# Substitutions in a minibinder designed against Thermosipho Csm2

The target is the CRISPR system Cms protein Csm2 from Thermosipho.

Target sequence: MRNDNFSRQRNSQKEFINQELAEKILNPDSDPDGENLFEYSKEISKEIKVLSSTQLRKYYDEVKKIPNNKDYKYHLKRFIAVFLYSVNKIKNKKNKEVVEKFSESIKNLALVASNNDERYFKRFRDFFEALVAYHTYYKNNNNNKE

Starting binder sequence: QISLEAFRAALPGMNDSELDALLALVELARRYNPGNRKYFQRLIDILEDVMDRRARKRRRSGRGADDAQ

Here is the predicted structure of the unmutated complex.
């Protein structure tokens, strides 16, 4: 039963979230209760345990600085460039696949947010907040210290 | 939907950073579920009570300028 979901885990080699899914997650009309927002932020947080909590919080802090006004589109595009540059610096042979999937997923979410109205940006910020929160929980509880 | 009793029972096993993360998630969930706002508020109240109790225990005794008395 539960292991039959294995095929979903293999649907993409490039990203955890493609642009179609990003649109579904960030659109309040398609995900009004945030079911997908919470589910995917949680599942991705488990996949990226290799990333430090400090680093993820740093990226989220940059998102929080983006003003919730007409300029958010420009600032999101700037965020994407800085984020991809920073993430590229932490890649190594061991983490390359996870880091690339993560960075592409955040790029897709941010691009969809930058190409739509402010509701999408607000959800992008909420997604990142949930991601950092779930990552804190799973990194501490995934038995790094157990 | 978890019961208030079960939620409270899970908290002793969490450290402070985990409690902070859980609070953030519950606050997000409250905003996304306005029809169930009272339930999420109760979860928040439980969390804040636990966190406040822990903060009082960790507070330096010097806080308590107290025993100088």
């Amino acid at each position: 039963m539960r292991n039959d979901n294995f095929s979903r885990q293999r649907n993409s080699q490039k990203e955890f979230i493609n642009q179609e899914l990003a649109e579904k997650i960030l659109n309040p009309d398609s995900d009004p209760d945030g079911e997908n927002l919470f589910e995917y932020s949680k599942e991705i947080s488990k996949e990226i345990k290799v990333l430090s909590s400090t680093q993820l919080r740093k990226y989220y802090d940059e998102v929080k600085k983006i003003p919730n006004n007409k300029d958010y589109k420009y600032h999101l595009k700037r965020f994407i460039a800085v984020f991809l540059y920073s993430v590229n610096k932490i890649k190594n042979k061991k983490n390359k696949e996870v880091v690339e999937k993560f960075s592409e997923s955040i790029k897709n979410l941010a691009l969809v947010a930058s190409n739509n109205d402010e509701r999408y940006f607000k959800r992008f910020r909420d997604f990142f907040e949930a991601l950092v929160a779930y990552h804190t929980y799973y990194k501490n509880n995934n038995n790094n210290k157990e | 939907q978890i019961s208030l009793e079960a939620f409270r029972a899970a908290l002793p096993g969490m450290n402070d950073s985990e409690l902070d993360a859980l609070l953030a998630l519950v606050e997000l969930a409250r905003r996304y579920n306005p029809g169930n706002r009272k339930y999420f508020q109760r979860l928040i109240d439980i969390l804040e009570d636990v966190m406040d109790r822990r903060a009082r225990k960790r507070r330096r005794s010097g806080r308590g300028a107290d025993d100088a008395q």

All structures and outcomes here are computed predictions, untested by experiment.

## p.Arg31Met and p.Asn33Tyr

With p.Arg31Met and p.Asn33Tyr, the binder is predicted to bind much less tightly than its parent, the starting design. Arg31, on binder helix 2, forms a salt bridge with target Asp126, while binder loop residue Asn33 makes no consistent contact. The variant cannot be placed reliably on the target. Uncharged methionine cannot keep the salt bridge, a plausible cause, although the tyrosine may also contribute.

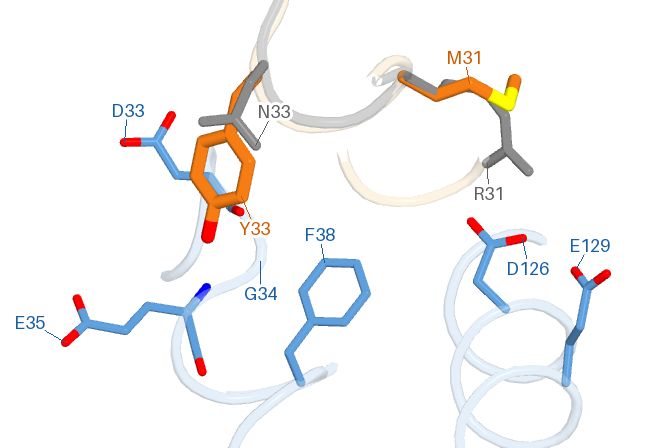
p.Arg31Met and p.Asn33Tyr are overlaid on the parent's pose, with old side chains gray, new ones orange and target residues, including Asp33 and Asp126, blue. Throughout, dashed lines are the polar contacts of just the one model drawn; the description keeps to bonds found in a majority of the models.

## p.Ala21Val

The substitution p.Ala21Val is expected to strongly disfavor complex formation. In the parent, Ala21 on helix 2 rests against target Ala133 and Thr136; with valine, no dependable binding arrangement emerges. The helices probably approach too closely here to admit a branched side chain.

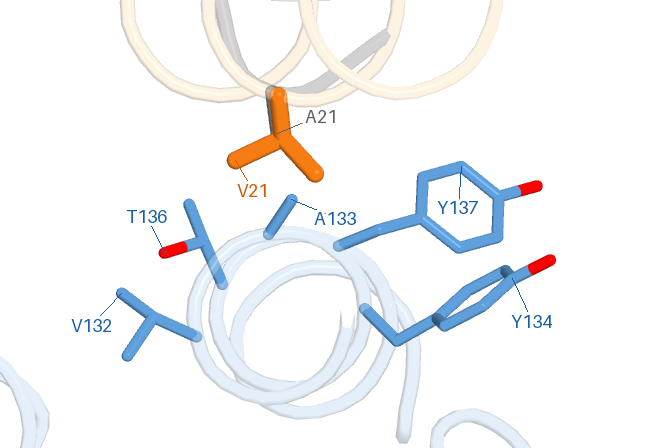
p.Ala21Val is overlaid on the parent's pose beside target Ala133, Thr136 and Tyr137.

## p.Leu25Phe

Carrying p.Leu25Phe, the design is predicted to be a much weaker binder than the parent. Binder Leu25, a helical turn beyond Ala21, fits against target Ala130, Ala133 and Tyr134. The variant's position on the target is uncertain. Phenylalanine is also hydrophobic, so its larger, rigid ring is the likely problem.

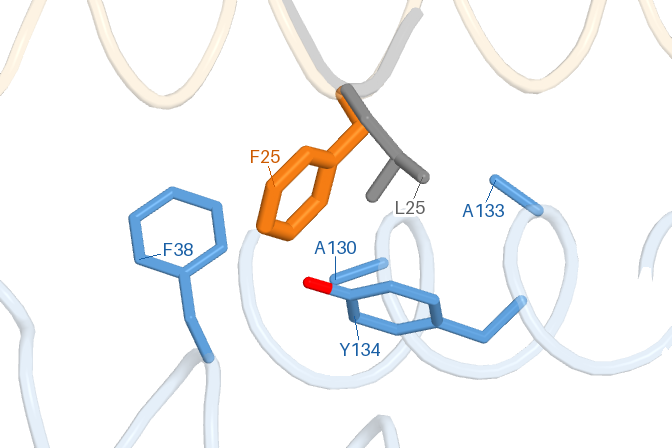
p.Leu25Phe is superimposed on the parent's pose near target Ala130, Ala133 and Tyr134.

## p.Leu28Lys and p.Ala29Val

With p.Leu28Lys and p.Ala29Val, modelled binding is far less tight. On the parent's helix 2, Leu28 contacts target Phe38, Asp126, Glu129 and Ala130, and Ala29 grazes target Phe38. The variant has no well-defined placement. Despite the nearby acidic residues, partly burying a lysine may be costly, though its effect cannot be separated from that of the valine.

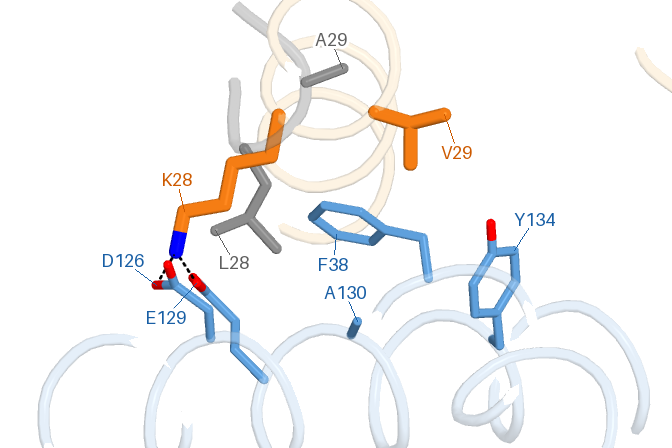
p.Leu28Lys and p.Ala29Val are shown with target Phe38, Asp126, Glu129 and Ala130.

## p.Glu18Gln

The substitution p.Glu18Gln is predicted to favor complex formation. Glu18, early in binder helix 2, lies against target Asn140. Glutamine keeps that contact, packs against target Tyr137 and forms a hydrogen bond to its backbone. Binder Met14 also comes into contact with that tyrosine.

Glutamine is about the size of glutamate, but its amide is neutral and can donate hydrogen bonds, which probably suits a site close to the target backbone. This variant becomes the parent.

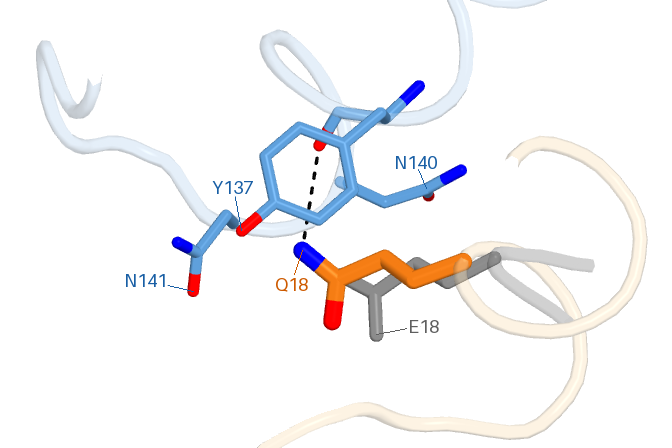
p.Glu18Gln is shown with target Tyr137, Asn140 and Asn141.

## p.Tyr32Phe

Carrying p.Tyr32Phe, the design is computed to be a far weaker binder than its new parent. Tyr32, at the end of binder helix 2, lies against target loop residues Asp33 and Gly34 and target helix residues Phe38, Arg123 and Asp126. It also forms a hydrogen bond to Asp126.

Phenylalanine preserves the packing but loses that bond, while binder Ala21 gains contact with target Tyr137. Since only the hydroxyl is removed, its hydrogen bond seems important.

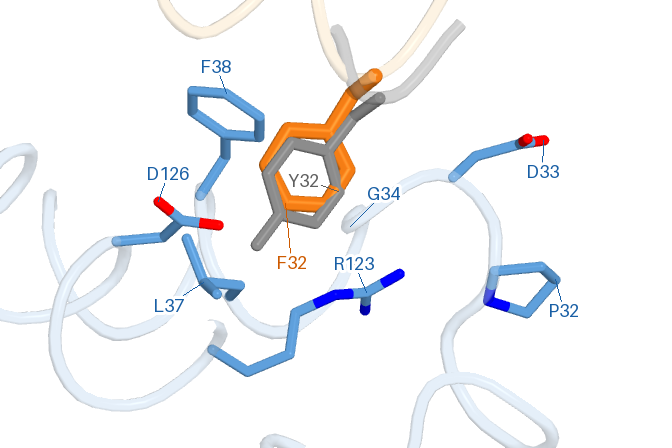
p.Tyr32Phe is shown among target Asp33, Gly34, Phe38, Arg123 and Asp126.

## p.Leu28Phe

With p.Leu28Phe, the binder is expected to bind much less tightly. Like leucine, the ring touches target Phe38, Asp126, Glu129 and Ala130. Elsewhere, binder Tyr32 gains a hydrogen bond to target Arg123, but binder Gln18 loses its bond to the target Tyr137 backbone, and binder Leu25 parts from target Ala130. The extra bulk may shift the helix enough to disturb contacts several turns away.

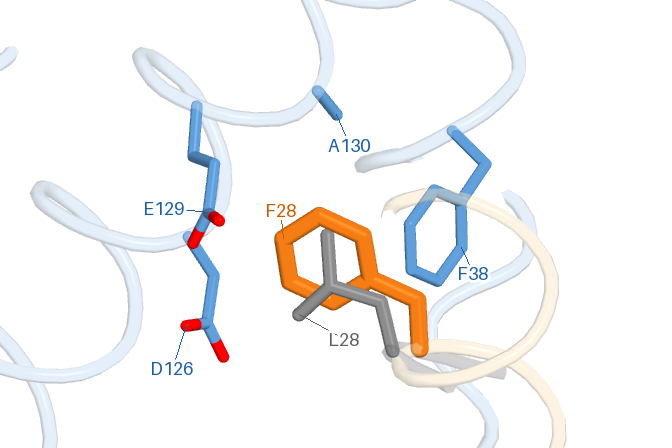
p.Leu28Phe is shown against target Phe38, Asp126, Glu129 and Ala130.

## p.Gln18Arg and p.Leu28Ala

Together, p.Gln18Arg and p.Leu28Ala are predicted to strongly disfavor complex formation. The parent's Gln18 engages target Tyr137 and Asn140, and its Leu28 covers the patch around target Phe38 and Ala130. No trustworthy complex is obtained for the variant. Arginine may be too long to reproduce the backbone hydrogen bond, and alanine may leave a gap; either or both could be responsible.

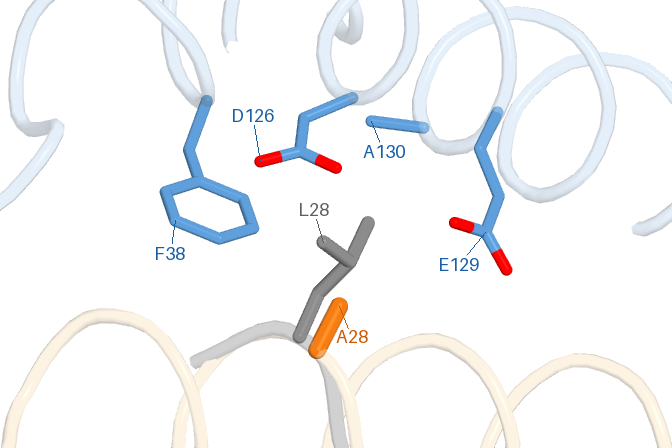
p.Leu28Ala is overlaid on the parent's pose near target Phe38, Asp126, Glu129 and Ala130.

## p.Tyr32Asp

Carrying p.Tyr32Asp, the design is modelled as a much weaker binder than the parent. The ring that lies against target Gly34, Phe38 and their neighbors is gone, and the variant cannot be positioned with confidence. Aspartate probably forfeits that packing and brings a repelling negative charge near target Asp126, the tyrosine's hydrogen-bond partner.

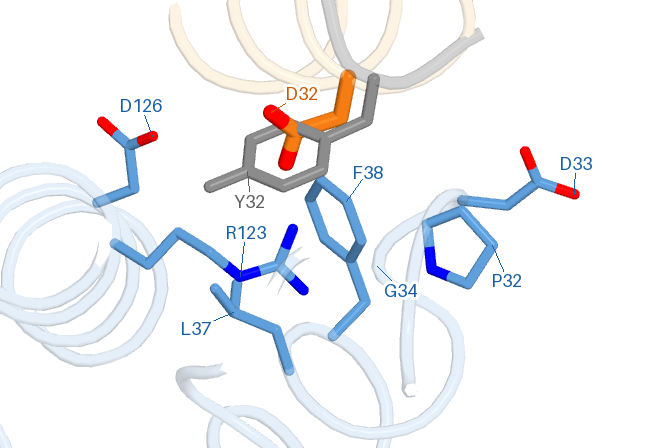
p.Tyr32Asp is superimposed on the parent's pose among target Asp33, Phe38, Arg123 and Asp126.

## p.Ser17Leu and p.Leu28Tyr

With p.Ser17Leu and p.Leu28Tyr, predicted binding is far less tight. Ser17 on the parent's helix 2 only brushes target Thr136 and Asn140, whereas its Leu28 is seated by target Phe38 and Ala130. The variant's contacts cannot be assigned reliably. Tyrosine may be too bulky at binder position 28, as phenylalanine seems to be, but an effect of the new leucine is not excluded.

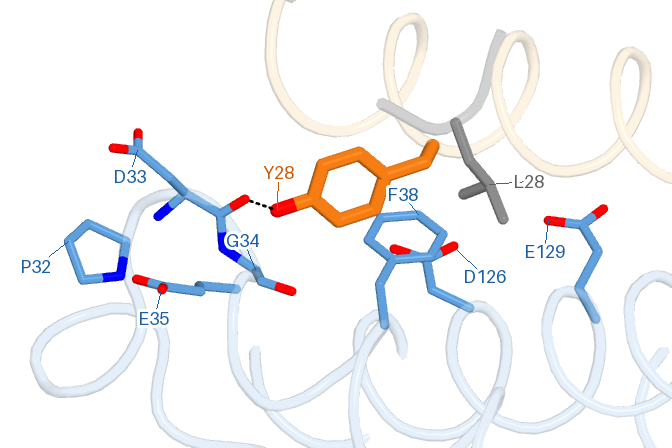
p.Leu28Tyr is shown with target Asp33, Gly34, Phe38, Asp126 and Glu129.

## p.Met14Lys and p.Ser17Gln

The pair p.Met14Lys and p.Ser17Gln is expected to favor complex formation. Met14, in a binder loop, leans on target Tyr137; lysine retains that packing and adds a hydrogen bond to the same residue. Binder Gln17 forms a hydrogen bond to target Asn140, which serine scarcely reaches.

Lysine offers a hydrocarbon stem with a polar tip, and glutamine carries its polar group farther out than serine. Both may help, but neither is tested alone. The variant becomes the parent, with p.Glu18Gln retained.

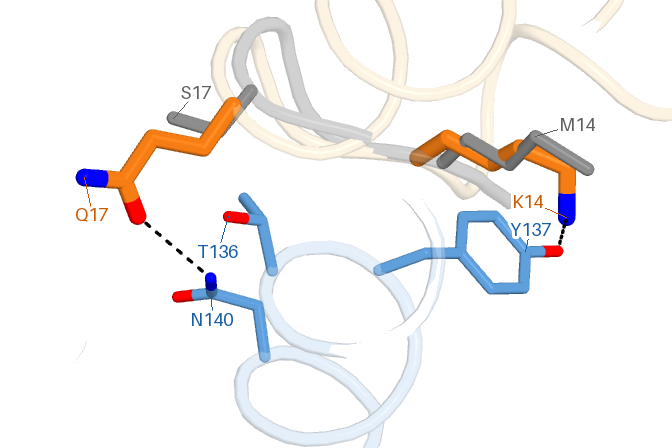
p.Met14Lys and p.Ser17Gln are shown with target Thr136, Tyr137 and Asn140.

## p.Leu22Asn and p.Leu25Glu

Carrying p.Leu22Asn and p.Leu25Glu, the design is predicted to be a far weaker binder than this parent. On binder helix 2, Leu22 contacts target Tyr137, and Leu25 covers target Ala130, Ala133 and Tyr134. The variant finds no convincing binding position. Its polar side chains would probably shed water without adequate compensation on this largely nonpolar surface, though their separate effects are unknown.

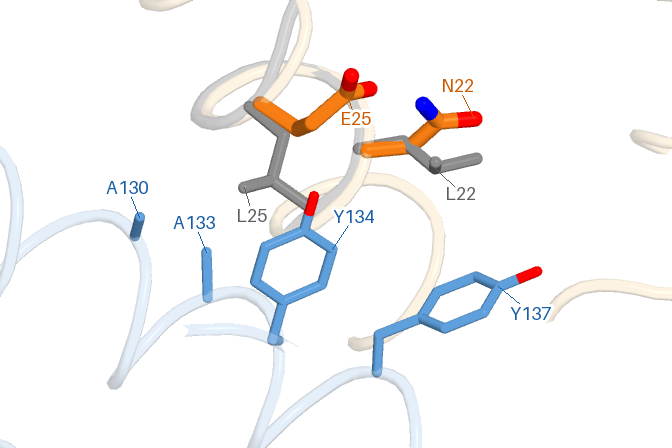
p.Leu22Asn and p.Leu25Glu are overlaid on the parent's pose beside target Ala130, Ala133, Tyr134 and Tyr137.

## p.Ala21Leu

With p.Ala21Leu, the binder is computed to bind much less tightly. The parent's Ala21 nestles among target Ala133, Thr136 and Tyr137, whereas the leucine variant has no reliable placement. As with valine, the likely explanation is that the site has room for little more than a methyl group.

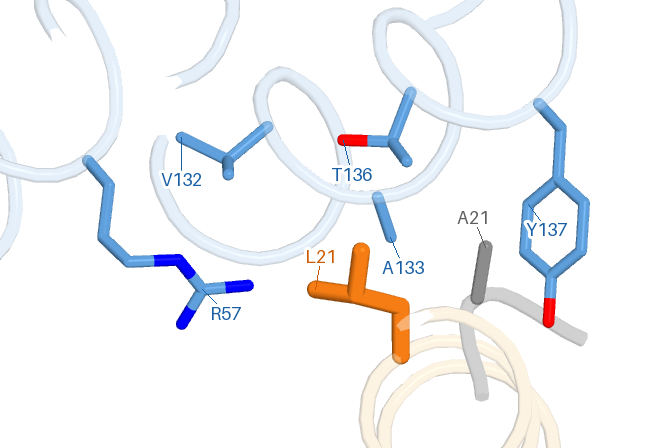
p.Ala21Leu is shown with target Arg57, Ala133, Thr136 and Tyr137.

## p.Leu25Phe in the current parent

In this background, p.Leu25Phe is again predicted to strongly disfavor complex formation. Binder Leu25 still meets target Ala130, Ala133 and Tyr134, and phenylalanine again leaves the complex ill defined. The hydrogen bonds acquired around target Tyr137 and Asn140 apparently cannot offset a poor fit here.

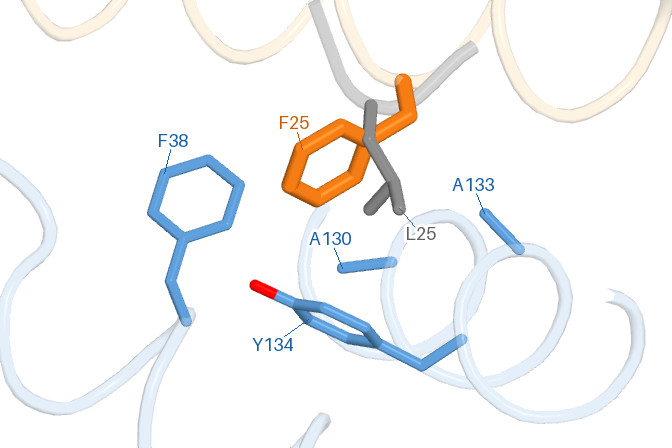
p.Leu25Phe is shown with target Phe38, Ala130, Ala133 and Tyr134.

## p.Val26Ala

Carrying p.Val26Ala, the design is expected to be about as strong a binder as the parent. Neither side chain at this helix 2 position touches the target consistently, which probably explains the tolerance. Binder Tyr32 loses contact with target Arg123 at no evident cost. The substitution is not carried forward.

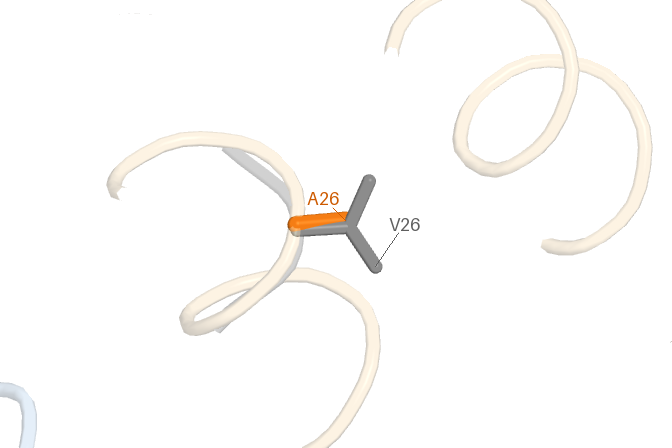
p.Val26Ala is shown with no target residue near enough to draw.

## p.Ala29His

With p.Ala29His, the binder is predicted to bind about as tightly as the parent. Binder Ala29 only skims target Phe38, while histidine packs against it. The added contact brings no clear benefit, and the contacts alone do not explain why. The parent is retained.

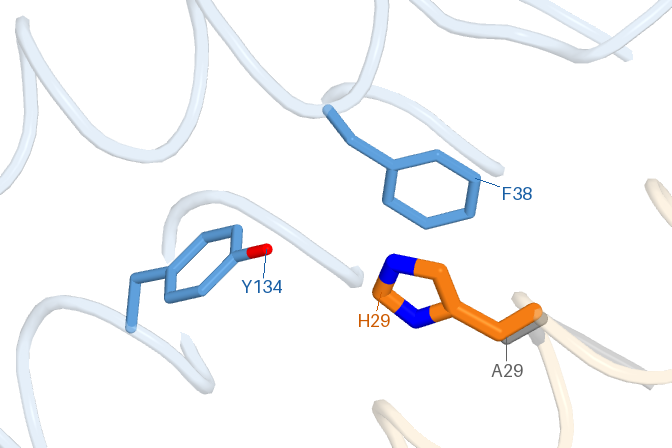
p.Ala29His is shown beside target Phe38 and Tyr134.

## p.Leu22Glu and p.Arg31Leu

Together, p.Leu22Glu and p.Arg31Leu are computed to strongly disfavor complex formation. Packing between binder position 22 and target Tyr137 dwindles to a marginal contact, as does the salt bridge between binder position 31 and target Asp126. Target Tyr137 also loses its packing with binder Lys14 and its hydrogen bonds with binder Lys14 and Gln18.

A new contact between binder Ala24 and target Glu129 does not compensate. Both ends of the interface are disturbed, so neither substitution can be singled out.

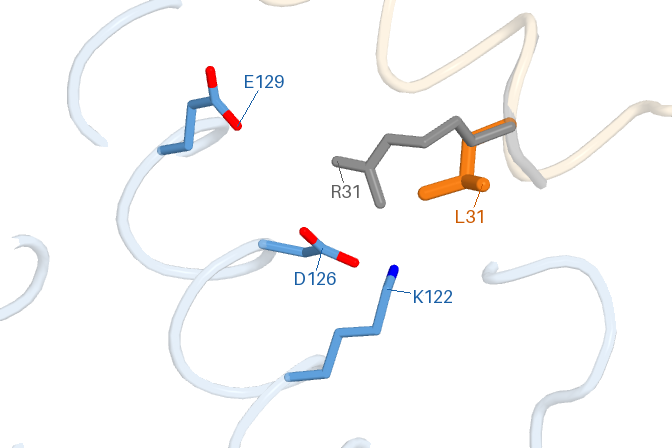
p.Arg31Leu is shown with target Lys122, Asp126 and Glu129.

## Final design: p.Met14Lys, p.Ser17Gln and p.Glu18Gln

The best design carries p.Met14Lys, p.Ser17Gln and p.Glu18Gln. It is predicted to bind far better than the starting design, and its interface is modelled with confidence.

Final binder sequence: QISLEAFRAALPGKNDQQLDALLALVELARRYNPGNRKYFQRLIDILEDVMDRRARKRRRSGRGADDAQ

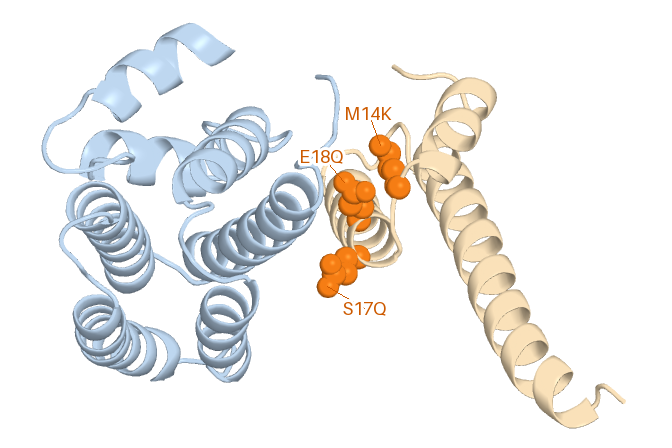
The whole final complex shows the target in pale blue and the binder in pale orange, with side chains that differ from the start as orange spheres.

## What the predictions favor against Csm2

The predictions favor a binder helix with a closely fitted nonpolar center and polar contacts at both ends. The center prefers a small Ala21 against target Ala133, Thr136 and Tyr137. Around it, binder leucines meet the target: Leu22 at Tyr137, Leu25 at Ala130, Ala133 and Tyr134, and Leu28 at Phe38, Asp126, Glu129 and Ala130.

At one end, the favored binder side chains can donate hydrogen bonds: neutral Gln18 reaches the backbone of target Tyr137, while Lys14 and Gln17, supported only as a pair, engage target Tyr137 and Asn140. At the other, binder Tyr32 supplies a ring for packing and a hydroxyl for target Asp126, which also forms a salt bridge with binder Arg31. The evidence for binder Arg31 and Leu22 comes only from combined substitutions.

The predictions argue against enlarging binder Ala21, placing aromatic rings at positions 25 or 28, or removing the Tyr32 hydroxyl. Less directly, they discourage polar or charged residues at binder positions 22, 25 and 28, shrinking Leu28, and losing the charge of Arg31. Alanine at binder position 26 and histidine at 29 are tolerated, without predicted gain.